# A helical minibinder against an archaeal HEPN domain protein

The starting design, a 92-residue minibinder, laid its second and third helices across a helical face of a HEPN domain-containing protein from unclassified Candidatus Bathyarchaeota.

Target sequence: MSGERVNLLKDRARVFLELAEELRGRGRLDLAMFNVDQAFQLRVKATMLRLLGVIPRIHGVRGLLGMLVRRLAPRGGDGSYELHKEV

Starting design: MEEEILEELEELFDEFIEFLETLDDEEDLLTAFERYFELRRVVTRFFDKVYDDKGGGGGDNESIISYLIEKMIEIHKLLAKKLDKYEDEEEQ

A model of the two together, with the target as the first chain:
């Protein structure tokens, strides 16, 4: 069930973020940043799974964002593409 | 100077938090993801510079990096909360 997989990804993202907070408090700043990045990648994948029904195999936040932009842009018209350009 | 970069980052963090508080549609979500990516990129470049230049950083830089990571965590939590709300409304 995709809803259960979405929740699993969100839970994993939350755990990575909790680990990042603990590692930051211990002064392990490189490990903390790694866990923040892992948390964000998983959270984006959860959103993509929820909205698109698939988990893309693209690694890296920029690639995931590009796929999300193409899928969330209005499908019926390129005219609303202008909203995307403001960023 | 690193202090000028930090001031720019703090402004970007404050603007992003305010933006997230008003976020309410999917176009804003795309903007939120792009802004998070930009903040992460700047934070990562600052982090790499500190460790490359000093072989482990000085005390002041570690405090700044720790603060930046704390802010990234805060922003993640706010973004996740907004994404949860949007996704729940899509399901309902």

Every structure and effect on binding described here came from computation, not experiment.

Binder Leu30, Phe33 and Phe37 covered a hydrophobic patch, while Ile69 and Ile73 lay against target Leu29, Met33 and Leu17. Binder Asp84, Glu87 and Glu91 faced a basic cluster of target Lys10, Arg43 and Arg50. Each mutant carried three replacements in the binder.

## Helix 3 and the basic cluster

The mutant with proline in place of His76, glutamate in place of Ala80 and asparagine in place of Glu91 brought no predicted gain or loss. The pose shifted, and a salt bridge to target Arg14 appeared as one to Arg50 vanished, possibly an even trade.

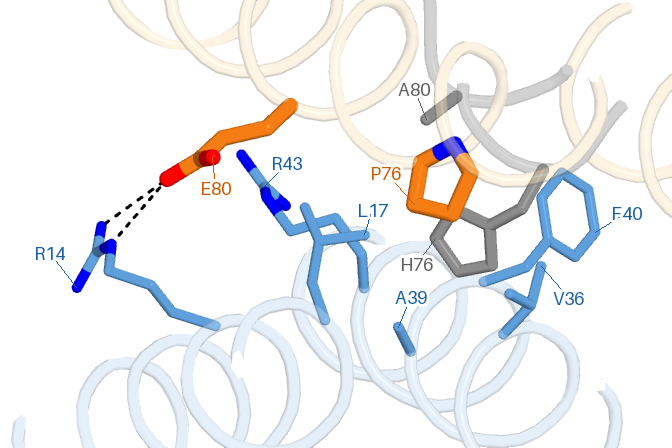
Proline at 76 and glutamate at 80 near target Arg14, Leu17 and Arg43, with old side chains gray, new ones orange and target residues blue. Throughout, dashed lines are the polar contacts of just the one model drawn; some don't hold up in repeat predictions, and the text doesn't count them.

Relative to the start, aspartate in place of Glu62, leucine in place of Glu87 and lysine in place of Glu91 made the modelled interaction neither stronger nor weaker. Positions 87 and 91 gave up their salt bridges, which were apparently dispensable here.

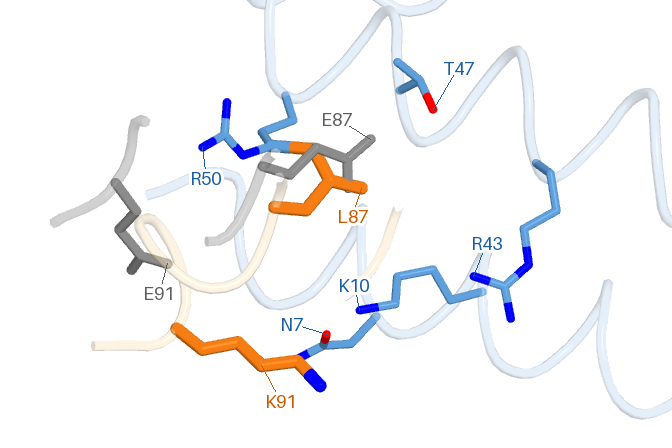
Leucine at 87 and lysine at 91, with target Lys10, Arg43 and Arg50.

With leucine in place of Glu26, glycine in place of Ala80 and arginine in place of Leu83, predicted binding was sharply down. Leu83 had rested on target Arg43, whereas arginine brought positive charge beside both that residue and target Lys10. Repulsion was a likely cause, and glycine may also have loosened the helix.

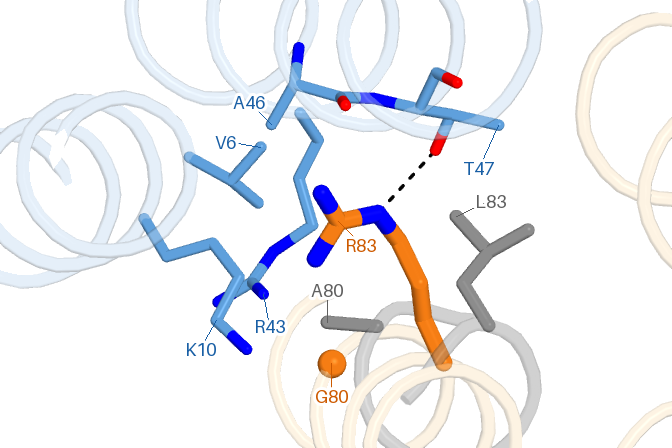
Arginine at 83 and glycine at 80, with target Lys10 and Arg43.

Introducing tyrosine in place of Ser66, valine in place of Glu70 and glutamate in place of Asp84 greatly decreased computed affinity. Positions 66 and 70 still reached target Arg24, but the longer acid at 84 bridged only target Lys10 and lost Arg43. Reach may have mattered as well as charge.

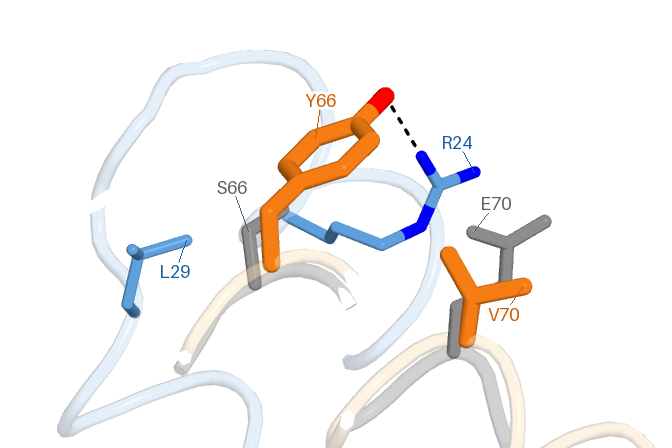
Tyrosine at 66 and valine at 70, with target Arg24 and Leu29.

## The hydrophobic face and its polar edges

Compared with the start, the binder carrying glycine in place of both Glu26 and Ser66, and isoleucine in place of Leu79, showed essentially no change in predicted affinity. The glycines nearly let go of target Leu72, Arg24 and Leu29, while Ile79 settled onto target Phe40, perhaps compensating.

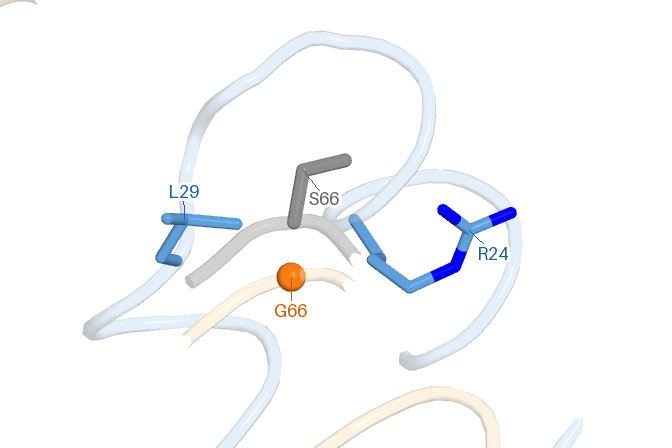
Glycine at 66, with target Arg24 and Leu29.

The mutant with methionine in place of Glu26, asparagine in place of Phe33 and threonine in place of Ile65 was predicted to bind worse and was dropped. The Phe33 ring had spanned target Phe40, Val44, Thr47, Leu65 and Leu68. Asparagine kept only Leu65 of these, and its hydrogen bond to the backbone of target Arg62 probably repaid little of that burial.

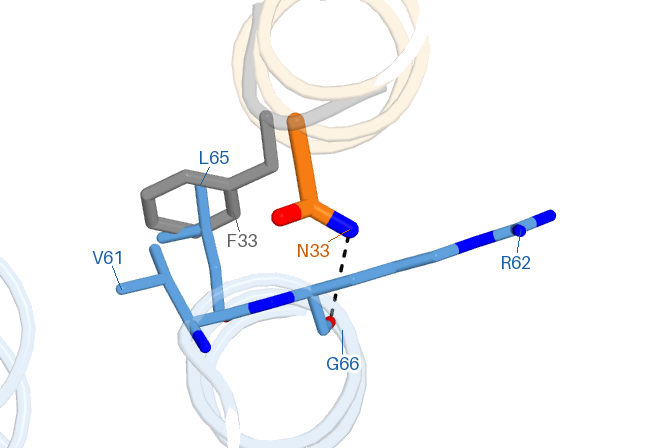
Asparagine at 33 near target Arg62 and Leu65, with the old binder laid onto the new pose.

Relative to the start, serine in place of Glu34, leucine in place of Ser66 and glutamine in place of Glu87 made the computed interaction far weaker. This mutant could not be placed reliably on the target, so contacts offered no explanation.

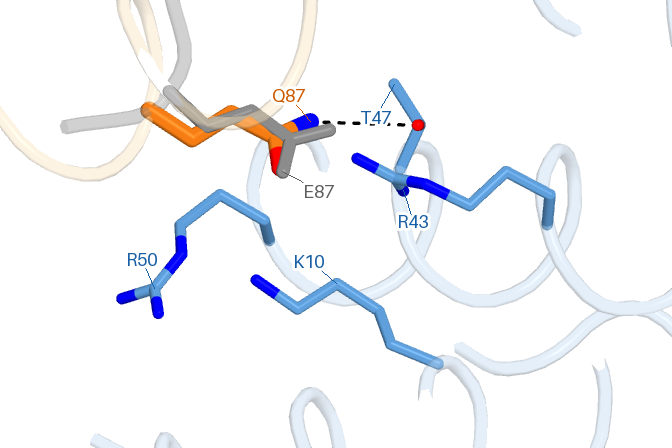
Glutamine in place of Glu87, with target Lys10, Arg43 and Arg50.

For lysine in place of Glu27 and aspartate in place of both Val43 and Glu70, predicted binding was down. Asp70 gained a salt bridge to target Arg24, but Asp43 only grazed target Met33, which valine had covered. A carboxylate presumably suited that nonpolar side chain poorly.

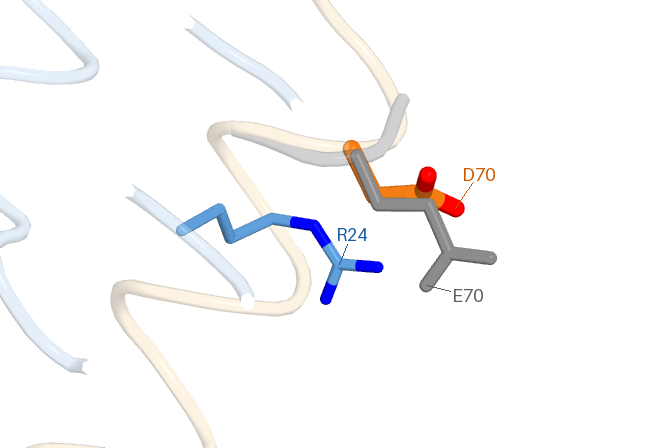
Aspartate at 70 beside target Arg24.

Introducing asparagine in place of Glu70, lysine in place of Asp84 and tyrosine in place of Glu87 greatly lowered expected affinity. The salt bridges to target Lys10 and Arg43 disappeared and the binder shifted, consistent with a cost for reversing charge opposite the basic cluster.

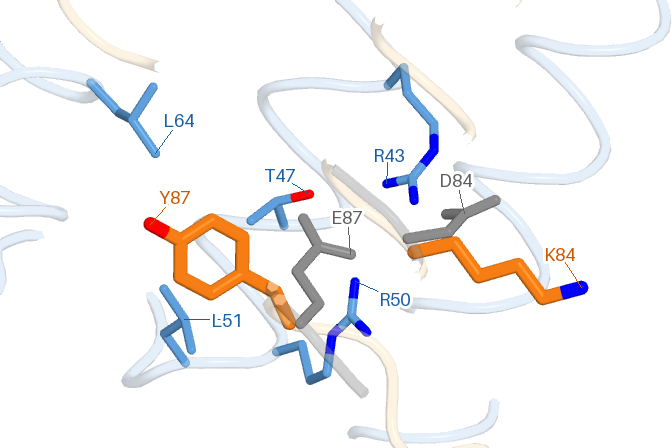
Tyrosine at 87 and lysine at 84 near target Arg43, Arg50 and Leu51, with the old binder superimposed on the new pose.

Compared with the start, the binder carrying isoleucine in place of Leu30, leucine in place of Glu62 and tyrosine in place of Ser66 showed about the same modelled affinity. Ile30 lost target Leu68 but held Val69 and Leu72. Tyr66 was tolerated here, suggesting that its earlier companions, Val70 and Glu84, had contributed to that mutant's loss.

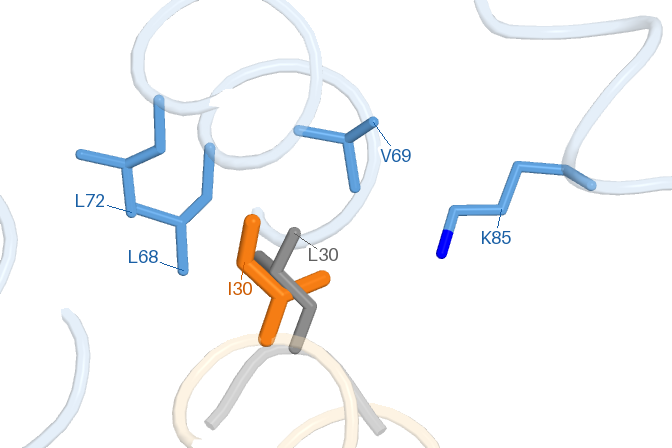
Isoleucine at 30, with target Leu68, Val69 and Leu72.

The mutant with aspartate in place of Glu27, isoleucine in place of Leu83 and asparagine in place of Asp88 gave neither gain nor loss in predicted binding. Isoleucine leaned on target Arg43 as leucine had, and the other two positions made no lasting contact before or after.

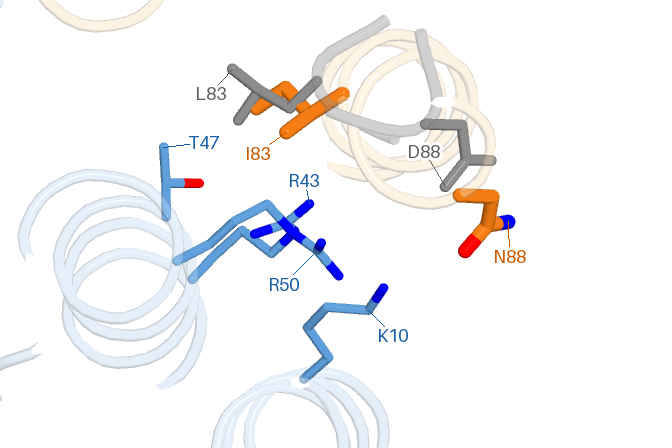
Isoleucine at 83 and asparagine at 88, with target Arg43 and Arg50.

Relative to the start, still the best design so far, isoleucine in place of Val43, phenylalanine in place of Leu83 and serine in place of Asp84 weakened the modelled interaction. Phe83 added contacts with target Val44 and Thr47, but Ile43 drew away from target Met33. Ser84 offered only a hydrogen bond to target Arg43, probably a poor substitute for salt bridges.

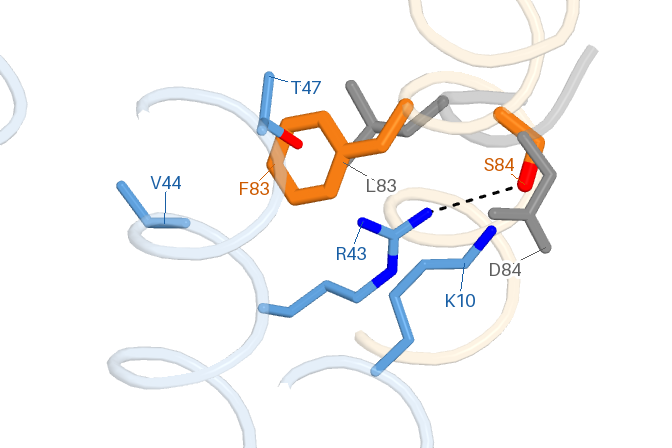
Phenylalanine at 83 and serine at 84, with target Lys10, Arg43, Val44 and Thr47.

## Helix 2 opposite target Met33 and Asp37

With methionine in place of the binder's Leu29, histidine in place of Thr44 and aspartate in place of Glu91, predicted binding was up, and this became the best design so far. Threonine had hardly reached target Met33, whereas histidine lay against it and hydrogen-bonded to target Asp37. That longer polar side chain plausibly helped, although it was not tested alone.

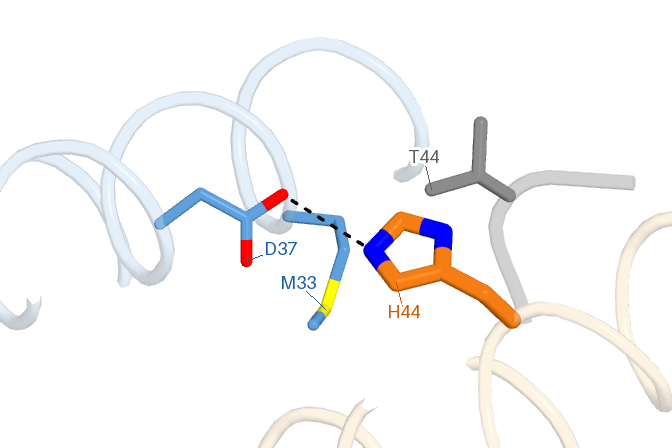
Histidine at 44, with target Met33 and Asp37.

Introducing aspartate in place of both Arg40 and Ser66, with valine in place of Leu83, increased computed affinity further, and all three were carried forward. Asp66 added a salt bridge to target Arg24, and Val83 stayed on target Arg43. Position 40 exchanged a salt bridge with target Asp37 for a like-charge pairing, so its contacts did not explain the gain.

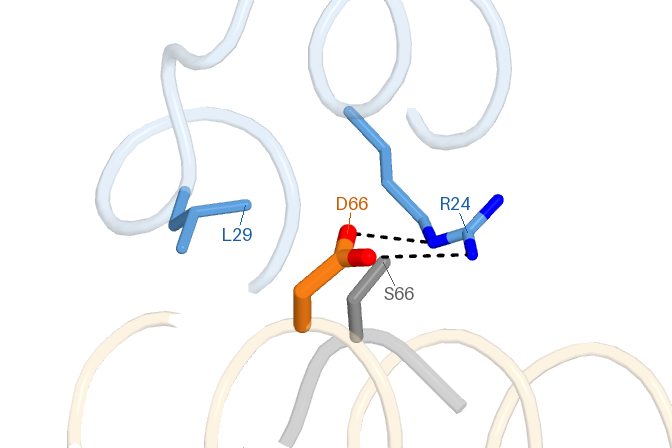
Aspartate at 66, with target Arg24 and Leu29.

Compared with the best design so far, the binder carrying glutamine in place of Glu27, leucine in place of Tyr36 and glutamate in place of Asp40 showed no real change in predicted affinity and was set aside. Leu36 preserved the contact with target Phe40. Glu40 reached target Met33 and Phe40 but still held a negative charge near Asp37.

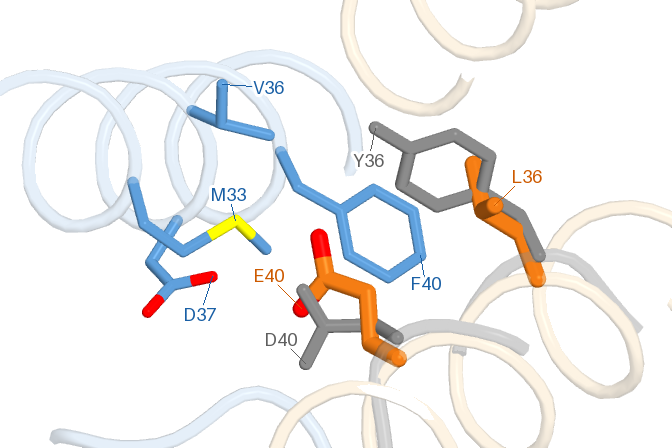
Glutamate at 40 and leucine at 36, with target Met33, Asp37 and Phe40.

## Along both contact helices

The mutant with glutamine in place of both Glu27 and Phe33, and isoleucine in place of Glu62, was predicted to bind about equally well and was not kept. Gln33 retained target Phe40 and hydrogen-bonded to Thr47, perhaps explaining why this mutant held level when the one with the shorter asparagine had not.

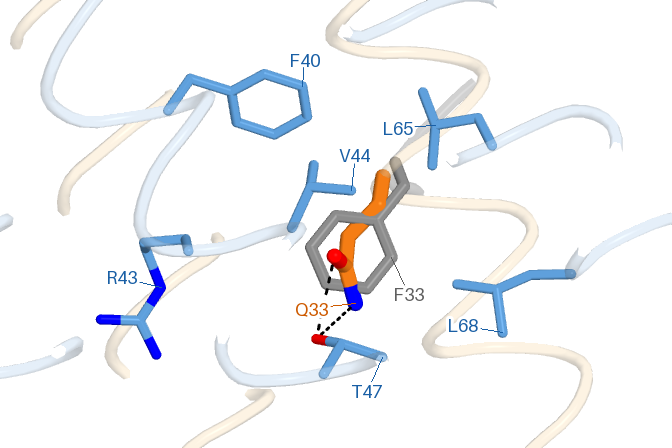
Glutamine at 33, with target Phe40, Val44 and Thr47.

Relative to the best design so far, isoleucine in place of Leu30, leucine in place of Asp40 and serine in place of Asp66 strengthened the modelled interaction, and all were kept. Ile30 added target Val69, and the restored serine hydrogen-bonded to target Arg24 without a salt bridge. Leu40 nestled against target Met33 and removed the acid beside Asp37, a likely but unproven source of the gain.

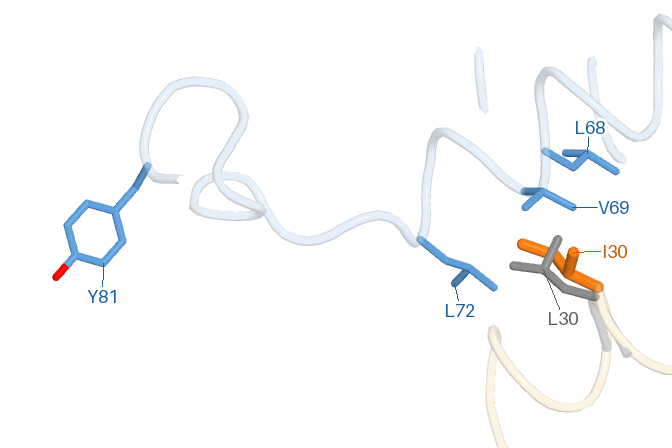
Isoleucine at 30, with target Leu68, Val69, Leu72 and Tyr81.

For asparagine in place of Phe37, arginine in place of Ile65 and isoleucine in place of Glu87, predicted binding was down from that new best. Asn37 lost target Arg62, Arg65 stayed on target Leu29, and Ile87 forfeited the salt bridges to the basic cluster. Since leucine at 87 had been tolerated, putting polar groups against hydrophobic surface at 37 and 65 may have contributed.

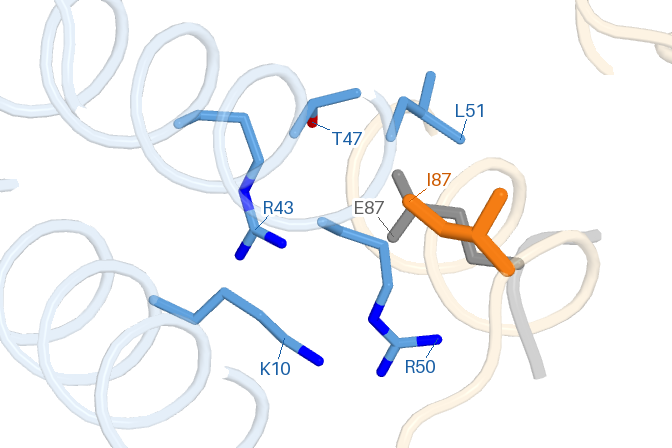
Isoleucine at 87, with target Lys10, Arg43, Arg50 and Leu51.

## The whole interface

The best design overall came from the seventeenth mutant. It differed from the start by Met29, Ile30, Leu40, His44, Val83 and Asp91, and was predicted to bind far better, through a confidently modelled interface.

Final design: MEEEILEELEELFDEFIEFLETLDDEEDMITAFERYFELLRVVHRFFDKVYDDKGGGGGDNESIISYLIEKMIEIHKLLAKKVDKYEDEEDQ

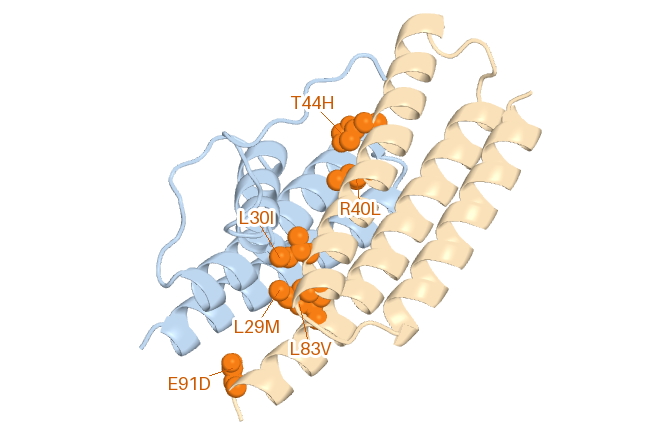
The final complex, with the target pale blue, the binder pale orange and side chains that differ from the start as orange spheres.

Because replacements came in groups, the preferences at single positions remained inferences. The predictions favored a hydrophobic core, with binder Ile30, Phe33 and Phe37 over the patch running from target Phe40 to Leu72, although glutamine was tolerated at 33. Binder Ile65, Ile69 and Ile73 covered the surface from target Leu29 to Leu17, the latter two never having been varied. Opposite target Met33 and Asp37, the favored set was leucine at 40, valine at 43 and a hydrogen-bonding histidine at 44.

At the basic cluster, the predictions favored an aliphatic residue at 83, aspartate at 84 and, less strictly, glutamate at 87. Every mutant that altered binder Val43, Glu70 or Asp84 lost predicted affinity, whereas positions 62, 66 and 91 accepted varied side chains. The predictions disfavored mutants with positive charge at 83 or 84, or with a short polar side chain where the rings at 33 and 37 had been.